Mutations in a nanobody designed against internalin

The target is an internalin from Flavobacteriaceae, and the sequence used here may be a single domain of it.

Target sequence: MVIDYPLYFTPNSDGYNDTWNIYSIDTQPDAIIYIFDRYGRLLKQLNPKGKGWDGTYNGNLMPTNDYWFTVEYREPKTNERKIMKAHFTLKR

Starting nanobody sequence: QLQLVESGGGLVQAGGSMRLSCAASRNIANLFMGWHRQAPGKQRELVAKIYDDATLYADSVKGRFTISRDNTKNTVYLQMNSLKVEDTAVYYCAADQIFDSDYYWGQGTQVTVSS

Predicted structure:
Amino acid sequence: MVIDYPLYFTPNSDGYNDTWNIYSIDTQPDAIIYIFDRYGRLLKQLNPKGKGWDGTYNGNLMPTNDYWFTVEYREPKTNERKIMKAHFTLKR
Amino acid sequence: QLQLVESGGGLVQAGGSMRLSCAASRNIANLFMGWHRQAPGKQRELVAKIYDDATLYADSVKGRFTISRDNTKNTVYLQMNSLKVEDTAVYYCAADQIFDSDYYWGQGTQVTVSS
């Protein structure tokens, strides 16, 4: 399975690219998704079937920067537990 | 290069309690620590995870199990209360280094819940 995701998003409330989530992750309802800042602070746990991350933490807008995620999932064919880690950009 | 050693497993009657410990050979402050379990003939499953103050529990253990950690002792704990026969499994400690590919497992400790 290939994990595909947006390289950036623009959470400016224009109705376009306002949230971030992994593409088609709703087909993996048991996937566990975490978002971190560059210093390792855990910002959000995403629901695979939810709306994604809106770029906030404790009610505050997170700044333009790179952010990291981890996704734990089971490979569909082998049912082997896998973890993927990558980063993306929040642009304001 | 990170070693994890589980302890505290054994035999317990249903309804009882047990506390598992996982000693790490290095500092765990910036690691996502967790417990997984594998029952005979079943796949290994997540039980609980902890990072800083954030915790995550499998639905089957919510309200009965508590994960905690003591960074000064490099140790993670799993307090298991109201144990059920279906909790019988080998319990594995795990550590995830968030910004790289390193993921570590202990050798496991057996927990057996008898009726």
């Amino acid at each position: 399975m290939v994990i595909d995701y947006p390289l950036y998003f623009t959470p400016n409330s224009d109705g376009y690219n306002d949230t971030w989530n992994i593409y088609s992750i709703d087909t993996q309802p048991d996937a566990i998704i975490y978002i971190f800042d560059r210093y390792g602070r855990l910002l959000k746990q995403l629901n695979p079937k939810g709306k994604g991350w809106d770029g906030t933490y404790n009610g505050n807008l997170m700044p333009t920067n790179d952010y990291w995620f981890t996704v734990e999932y089971r490979e569909p064919k082998t049912n082997e537990r896998k973890i993927m880690k990558a980063h993306f950009t929040l642009k304001r | 290069q990170l070693q994890l050693v589980e302890s505290g497993g054994g035999l317990v009657q249903a309804g009882g309690s047990m506390r598992l410990s996982c000693a790490a050979s290095r500092n765990i402050a910036n690691l996502f620590m967790g417990w997984h379990r594998q029952a005979p003939g079943k796949q290994r499953e997540l039980v609980a995870k902890i990072y800083d103050d954030a915790t995550l529990y499998a639905d089957s253990v919510k309200g009965r199990f508590t994960i905690s950690r003591d960074n000064t002792k490099n140790t993670v704990y799993l307090q298991m209360n109201s144990l059920k026969v279906e909790d019988t499994a080998v319990y594995y400690c795990a550590a995830d280094q968030i910004f790289d590919s390193d993921y570590y497992w202990g050798q496991g400790t057996q927990v057996t819940v008898s009726s």

The site spans several strands and their neighbouring loops. On the strands, the target offers nonpolar and aromatic side chains, including Ile32, Tyr34, Phe36 and Trp68, alongside the charged Lys44, Glu72 and Lys85. One of its loops runs from Asp37 to Leu42.

All structures and changes in binding described here are computed, and none has been confirmed by measurement. Residues are numbered sequentially along each chain, with no antibody numbering scheme. Every mutation is made in the nanobody, and each mutant is compared with the template, meaning the best design so far.

Does predicted binding rise with tryptophan in place of Asp53? No, it falls. This CDR2 aspartate has no lasting contact with the target, and the mutant cannot be placed reliably on the site. The contacts therefore leave the loss unexplained, and the starting design remains the template.

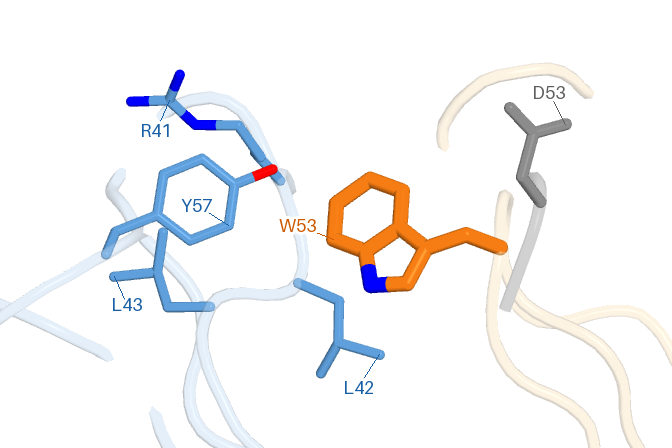
Tryptophan (orange, the new side chain) in place of Asp53 (gray, the old), with target residues Arg41, Leu42, Leu43 and Tyr57 in blue. Here and below, any dashes link polar atoms that lie close in one sampled model; the description keeps to bonds found in a majority of the models.

With valine in place of Leu56, would the nanobody be expected to hold the target more firmly? No, less firmly. Leu56, in CDR2, rests against the target's Ile32, while the mutant's position is uncertain. Valine is also nonpolar but is one carbon shorter, so it may fill this space less well. Leucine stays.

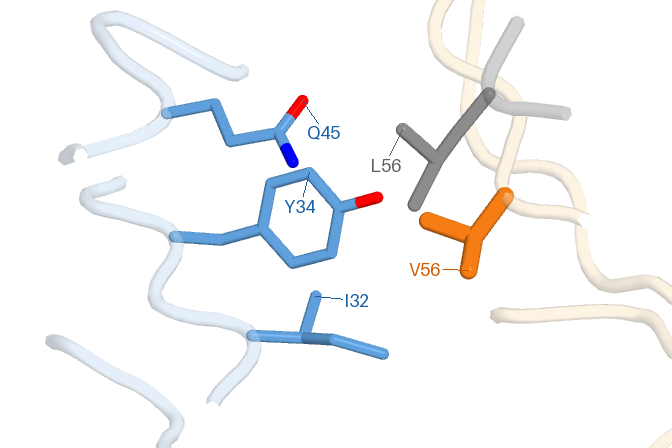
Valine in place of Leu56, with target residues Ile32, Tyr34 and Gln45.

Would glutamate in place of Gln97 loosen the modelled grip? No, the grip stays about the same. Both versions of this CDR3 residue hydrogen-bond through their backbone to the target's Lys85. That bond does not use the side chain, which probably explains why the added charge matters so little. The template keeps glutamine.

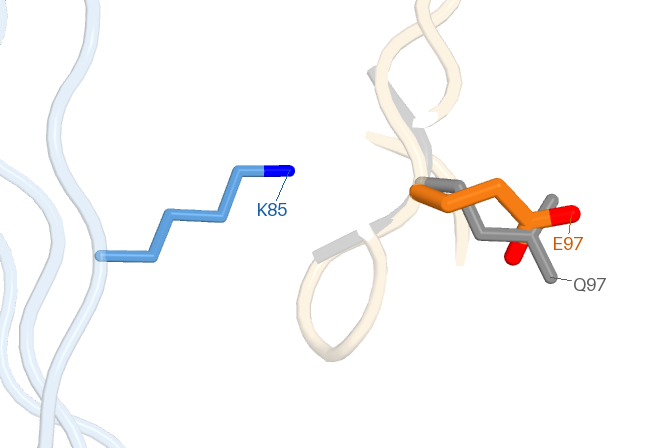
Glutamate in place of Gln97, with the target's Lys85.

True or false: tyrosine in place of Ser101 changes predicted binding very little? False; it improves. The small CDR3 serine only grazes the target's Lys85. Tyrosine lies against both Met84 and Lys85 and hydrogen-bonds to the Lys85 backbone, although the nanobody's framework residue Gln43 stops packing against the target's Asn79. The large ring seems to cover surface that serine cannot reach. This mutant becomes the template.

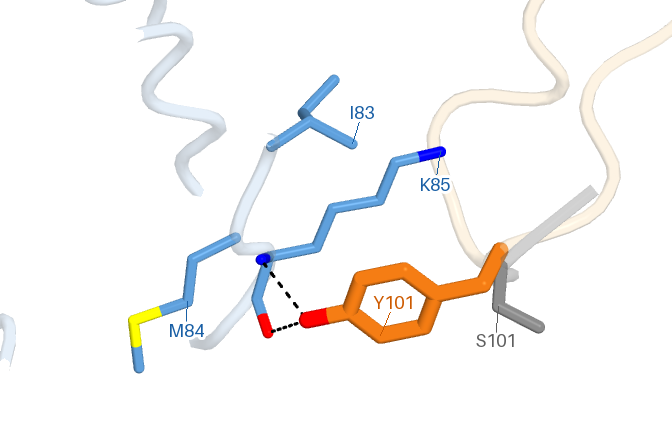
Tyrosine in place of Ser101, with target residues Ile83, Met84 and Lys85.

On the template carrying Tyr101, does computed binding rise with valine in place of Leu56? No, it falls. Valine touches the target's Ile32 just as leucine does, so no lost partner accounts for the result. Leucine's longer reach may simply give a snugger fit, and it is retained.

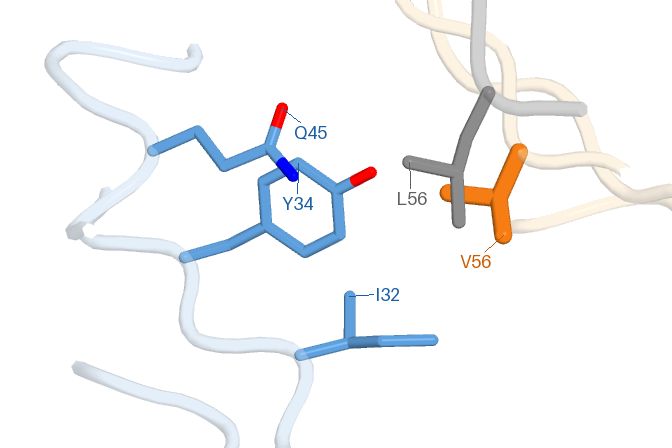
Valine in place of Leu56, shown with the target's Ile32, Tyr34 and Gln45.

Would asparagine in place of Asp96 give a firmer predicted hold? No, a far weaker one. Asp96, in CDR3, forms a salt bridge with the target's Lys85, though it also sits near the like charge of the target's Glu72. Asparagine is similar in shape but neutral, and the mutant has no dependable placement. The salt bridge appears to be worth much more than any relief from repulsion, so aspartate stays.

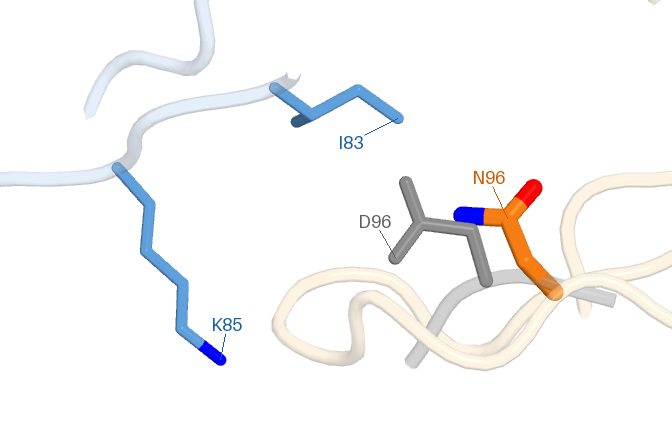
Asparagine in place of Asp96, with target residues Ile83 and Lys85.

Is the nanobody expected to lose grip with glutamine in place of Asp52? No, its modelled grip tightens. The CDR2 aspartate just brushes the target's Leu42, whereas glutamine hydrogen-bonds to the target backbone at Gly40 and Leu42. Glutamine is longer and, unlike aspartate, has a side chain that can donate hydrogen bonds, which plausibly suits this loop. The backbone of the nanobody's Ile98 also gains a bond to the target's Lys85. Gln52 joins Tyr101 in the template.

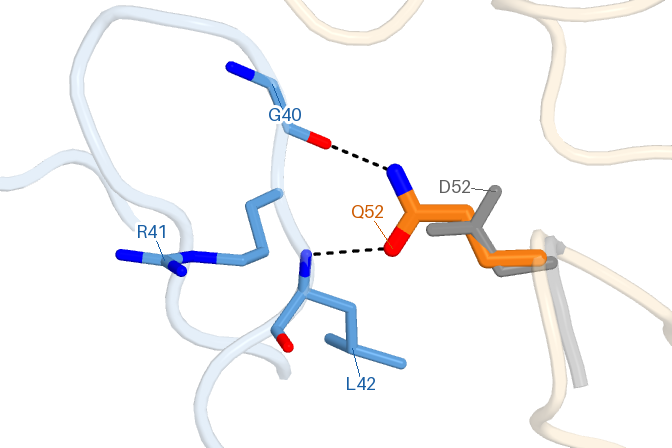
Glutamine in place of Asp52, with target residues Gly40, Arg41 and Leu42.

Is it true that aspartate in place of Tyr101 makes little difference to computed binding? No, binding deteriorates. Tyrosine's packing against the target's Met84 and Lys85 and its bond to the Lys85 backbone give way to a glancing contact. The nanobody's Ile98 also loses its backbone bond to that lysine. A negative charge near a lysine might look attractive, but aspartate, like serine, seems too small here. Tyrosine is kept.

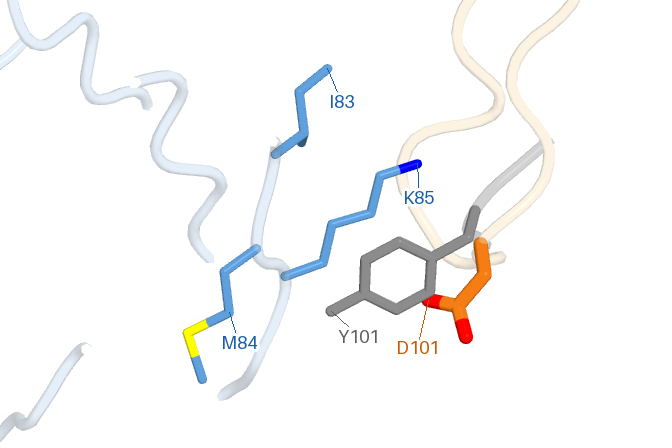
Aspartate in place of Tyr101, with target residues Ile83, Met84 and Lys85.

Does predicted binding rise with threonine in place of Asp100? No, it stays roughly flat. Either residue at this CDR3 position bonds to the target's Lys85 through its backbone, suggesting that the charge is dispensable. Nearby, the nanobody's Ile98 trades its bond to Lys85 for contact with the target's Gly40. The template is unchanged.

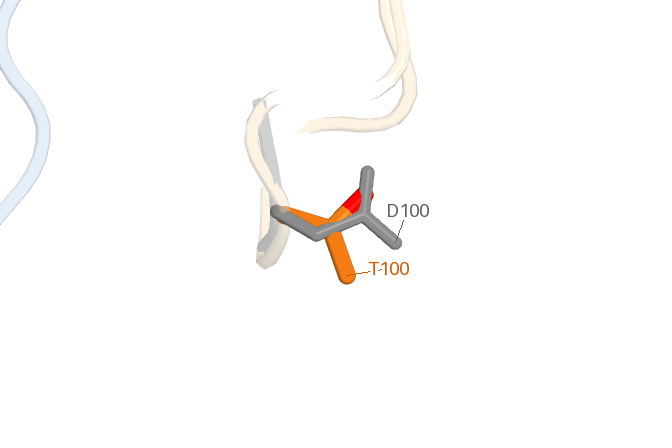
Threonine in place of Asp100, with no target residue near enough to be drawn.

With asparagine in place of Gln52, would the modelled hold be firmer? No, it would be far weaker. Glutamine bonds to the target backbone at Gly40 and Leu42, but with asparagine no trustworthy arrangement of the complex emerges. The two share an amide group and differ by one methylene, so reach is the likely issue. That also fits the poorer showing of the equally short aspartate. Glutamine stays.

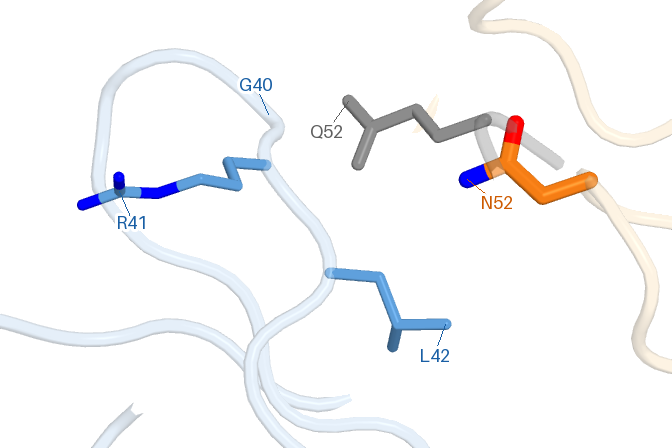
Asparagine in place of Gln52, with target residues Gly40, Arg41 and Leu42.

On the template carrying Gln52 and Tyr101, would tryptophan in place of Asp53 loosen the predicted grip? No, it tightens. Where aspartate has no stable partner, tryptophan lies along the target's Leu42, Leu43 and Lys44 and hydrogen-bonds to the Leu42 backbone. The gain comes despite the nanobody's Phe32 losing contact with the target's Phe36, and its framework residues Gln43 and Arg44 losing bonds to the target's Asn79 and Arg74. Trp53 is carried forward.

The same mutation fares worse in the starting design, so its value depends on context. Perhaps neighbouring Gln52 steadies CDR2 so that the ring can settle, but the two templates also differ at position 101, and these effects are not separated.

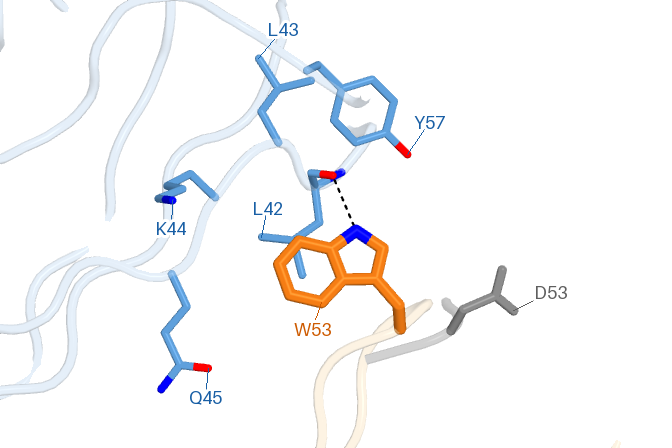
Tryptophan in place of Asp53, with target residues Leu42, Leu43, Lys44, Gln45 and Tyr57.

True or false: aspartate in place of Tyr51 leaves computed binding much as it is? False; it deteriorates sharply. This CDR2 tyrosine presses against the target's Phe36 and Leu42 and hydrogen-bonds to the backbone of its Gly40. The mutant's own contacts are uncertain, but a short, charged side chain is probably a poor match for that nonpolar patch. Tyrosine remains.

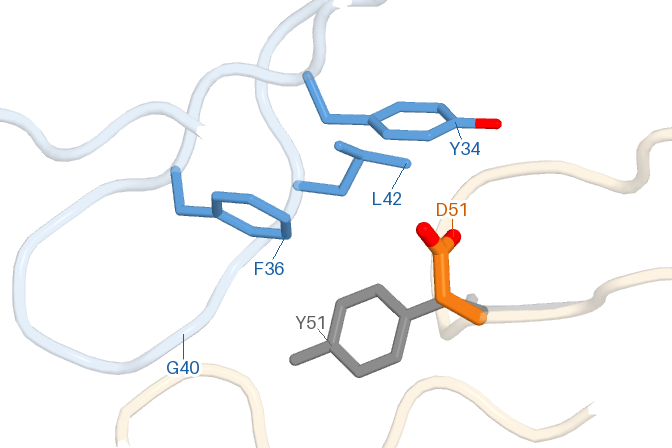
Aspartate in place of Tyr51, overlaid on the template's pose, with target residues Tyr34, Phe36, Gly40 and Leu42.

Does modelled binding rise with tryptophan in place of Ile98? No, it falls steeply. In CDR3, Ile98 sets its side chain against the target's Phe36 and bonds through its backbone to the target's Lys85. The mutant has no well-defined position on the site. Tryptophan may be too bulky for the space, and the template keeps isoleucine.

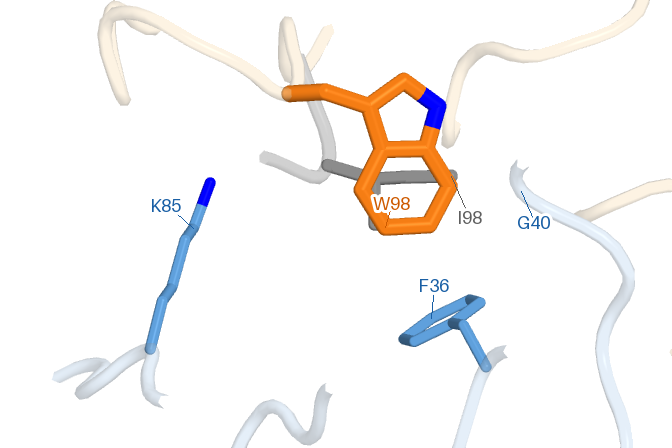
Tryptophan in place of Ile98, overlaid on the template's pose, with target residues Phe36, Gly40 and Lys85.

Would tyrosine in place of Ala54 be expected to give a firmer hold? No, a weaker one. The CDR2 alanine lightly touches the target's Tyr34, Leu42 and Gln45, while tyrosine packs against them and hydrogen-bonds to Tyr34. However, the nanobody's Trp53 loses contact with the target's Leu43, and its Leu56 parts from the target's Ile32. The ring seems to gain its contacts at the expense of its neighbours' fit, so alanine stays.

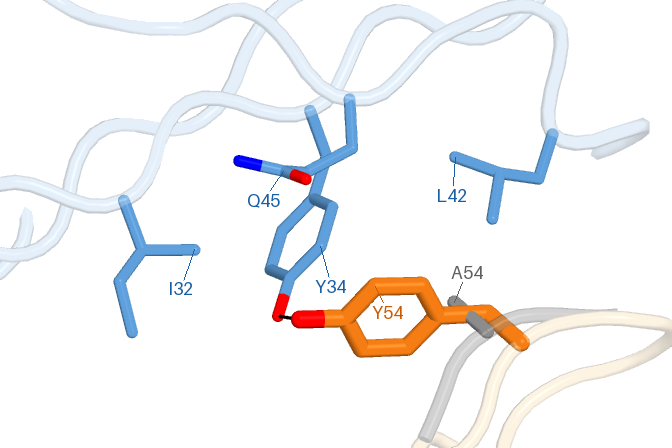
Tyrosine in place of Ala54, with target residues Ile32, Tyr34, Leu42 and Gln45.

Would methionine in place of Ile98 loosen the computed grip? Yes, greatly. Isoleucine contacts the target's Phe36 and Lys85, whereas the mutant cannot be positioned with any certainty. Since flexible methionine and bulky tryptophan both fare badly, nonpolar character alone appears insufficient. The compact, branched shape of isoleucine may be what fits, and it is retained.

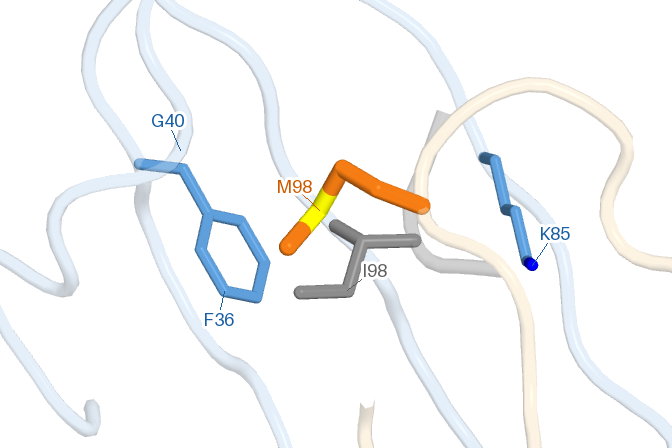
Methionine in place of Ile98, overlaid on the template's pose, with target residues Phe36, Gly40 and Lys85.

Is it true that threonine in place of Lys49 has little effect on predicted binding? No, binding becomes far weaker. Lys49, in CDR2, forms a salt bridge with the target's Glu72. The mutant's geometry is unresolved, but threonine has neither the charge nor the length for that pairing, whose loss is the likely cause. Lysine is kept.

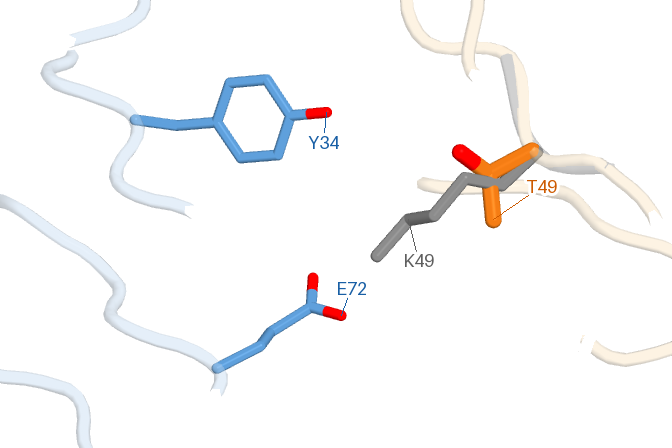
Threonine in place of Lys49, overlaid on the template's pose, with target residues Tyr34 and Glu72.

With Gln52 and Trp53 now in the template, does computed binding rise with asparagine in place of Asp96? No, it again falls steeply. The salt bridge to the target's Lys85 disappears, and asparagine finds no steady partner. Elsewhere in CDR3, Gln97 loses its backbone bond to that lysine, and Phe99 shifts from the target's Arg38 and Gly40 to its Thr70 and Lys85. This suggests that the charge pair helps position the whole loop. Aspartate stays.

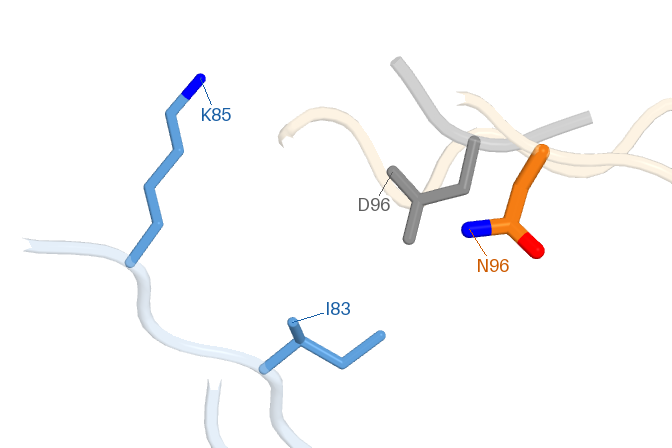
Asparagine in place of Asp96, shown with the target's Ile83 and Lys85.

With tyrosine in place of Leu31, is the nanobody predicted to hold the target more firmly? Yes, more firmly. Neither residue at this CDR1 position makes lasting contact with the target. Elsewhere, the nanobody's Ile98 gains contact with the target's Gly40, and its Trp53 loses contact with the target's Leu43. These shifts do not clearly explain the gain, which may be indirect. Tyr31 enters the template.

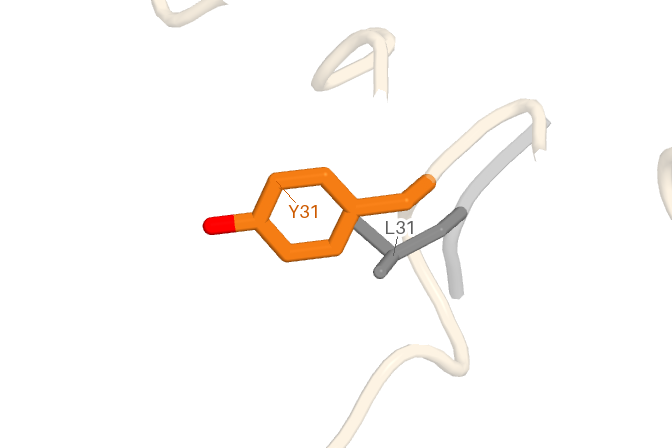
Tyrosine in place of Leu31, with no target residue near enough to be drawn.

The best design in the series carries Tyr31, Gln52, Trp53 and Tyr101. Its predicted binding is far better than that of the starting design, and its interface is modelled with confidence.

Final nanobody sequence: QLQLVESGGGLVQAGGSMRLSCAASRNIANYFMGWHRQAPGKQRELVAKIYQWATLYADSVKGRFTISRDNTKNTVYLQMNSLKVEDTAVYYCAADQIFDYDYYWGQGTQVTVSS

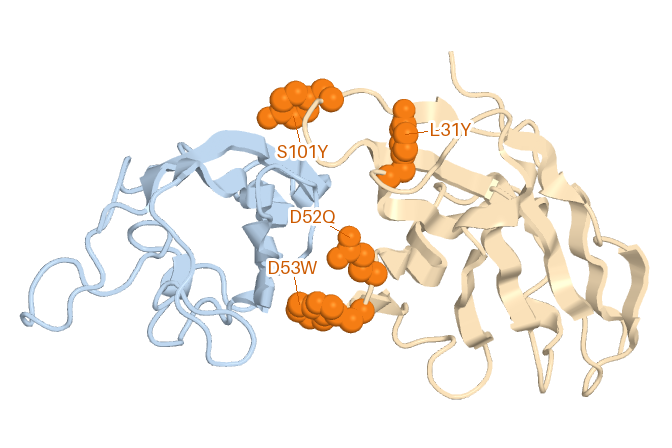
The final complex, with the target in pale blue, the nanobody in pale orange and the side chains that differ from the start as orange spheres.

Against this target, the predictions favor an interface carried by CDR2 and CDR3, with the nanobody's Lys49 paired to the target's Glu72 and its Asp96 paired to the target's Lys85. They favor well-fitted side chains on the nonpolar surface: the nanobody's aromatic Tyr51 and branched Ile98 on the target's Phe36, and its Leu56 on the target's Ile32. The nanobody's Phe32 and Phe99 add aromatic packing, though no mutant tests them.

The predictions also favor side chains long enough to hydrogen-bond to the target's backbone: glutamine at nanobody position 52, tyrosine at 101 and, with those present, tryptophan at 53. Tyrosine is preferred at 31 for reasons that remain unclear. Positions 97 and 100, which bond through their own backbone, tolerate the mutations tried.

What the predictions disfavor in the nanobody is removing the charge at 49 or 96, shortening the side chain at 52 or 56, exchanging the ring at 51 or 101 for aspartate, putting methionine or tryptophan at 98, and enlarging Ala54 to tyrosine.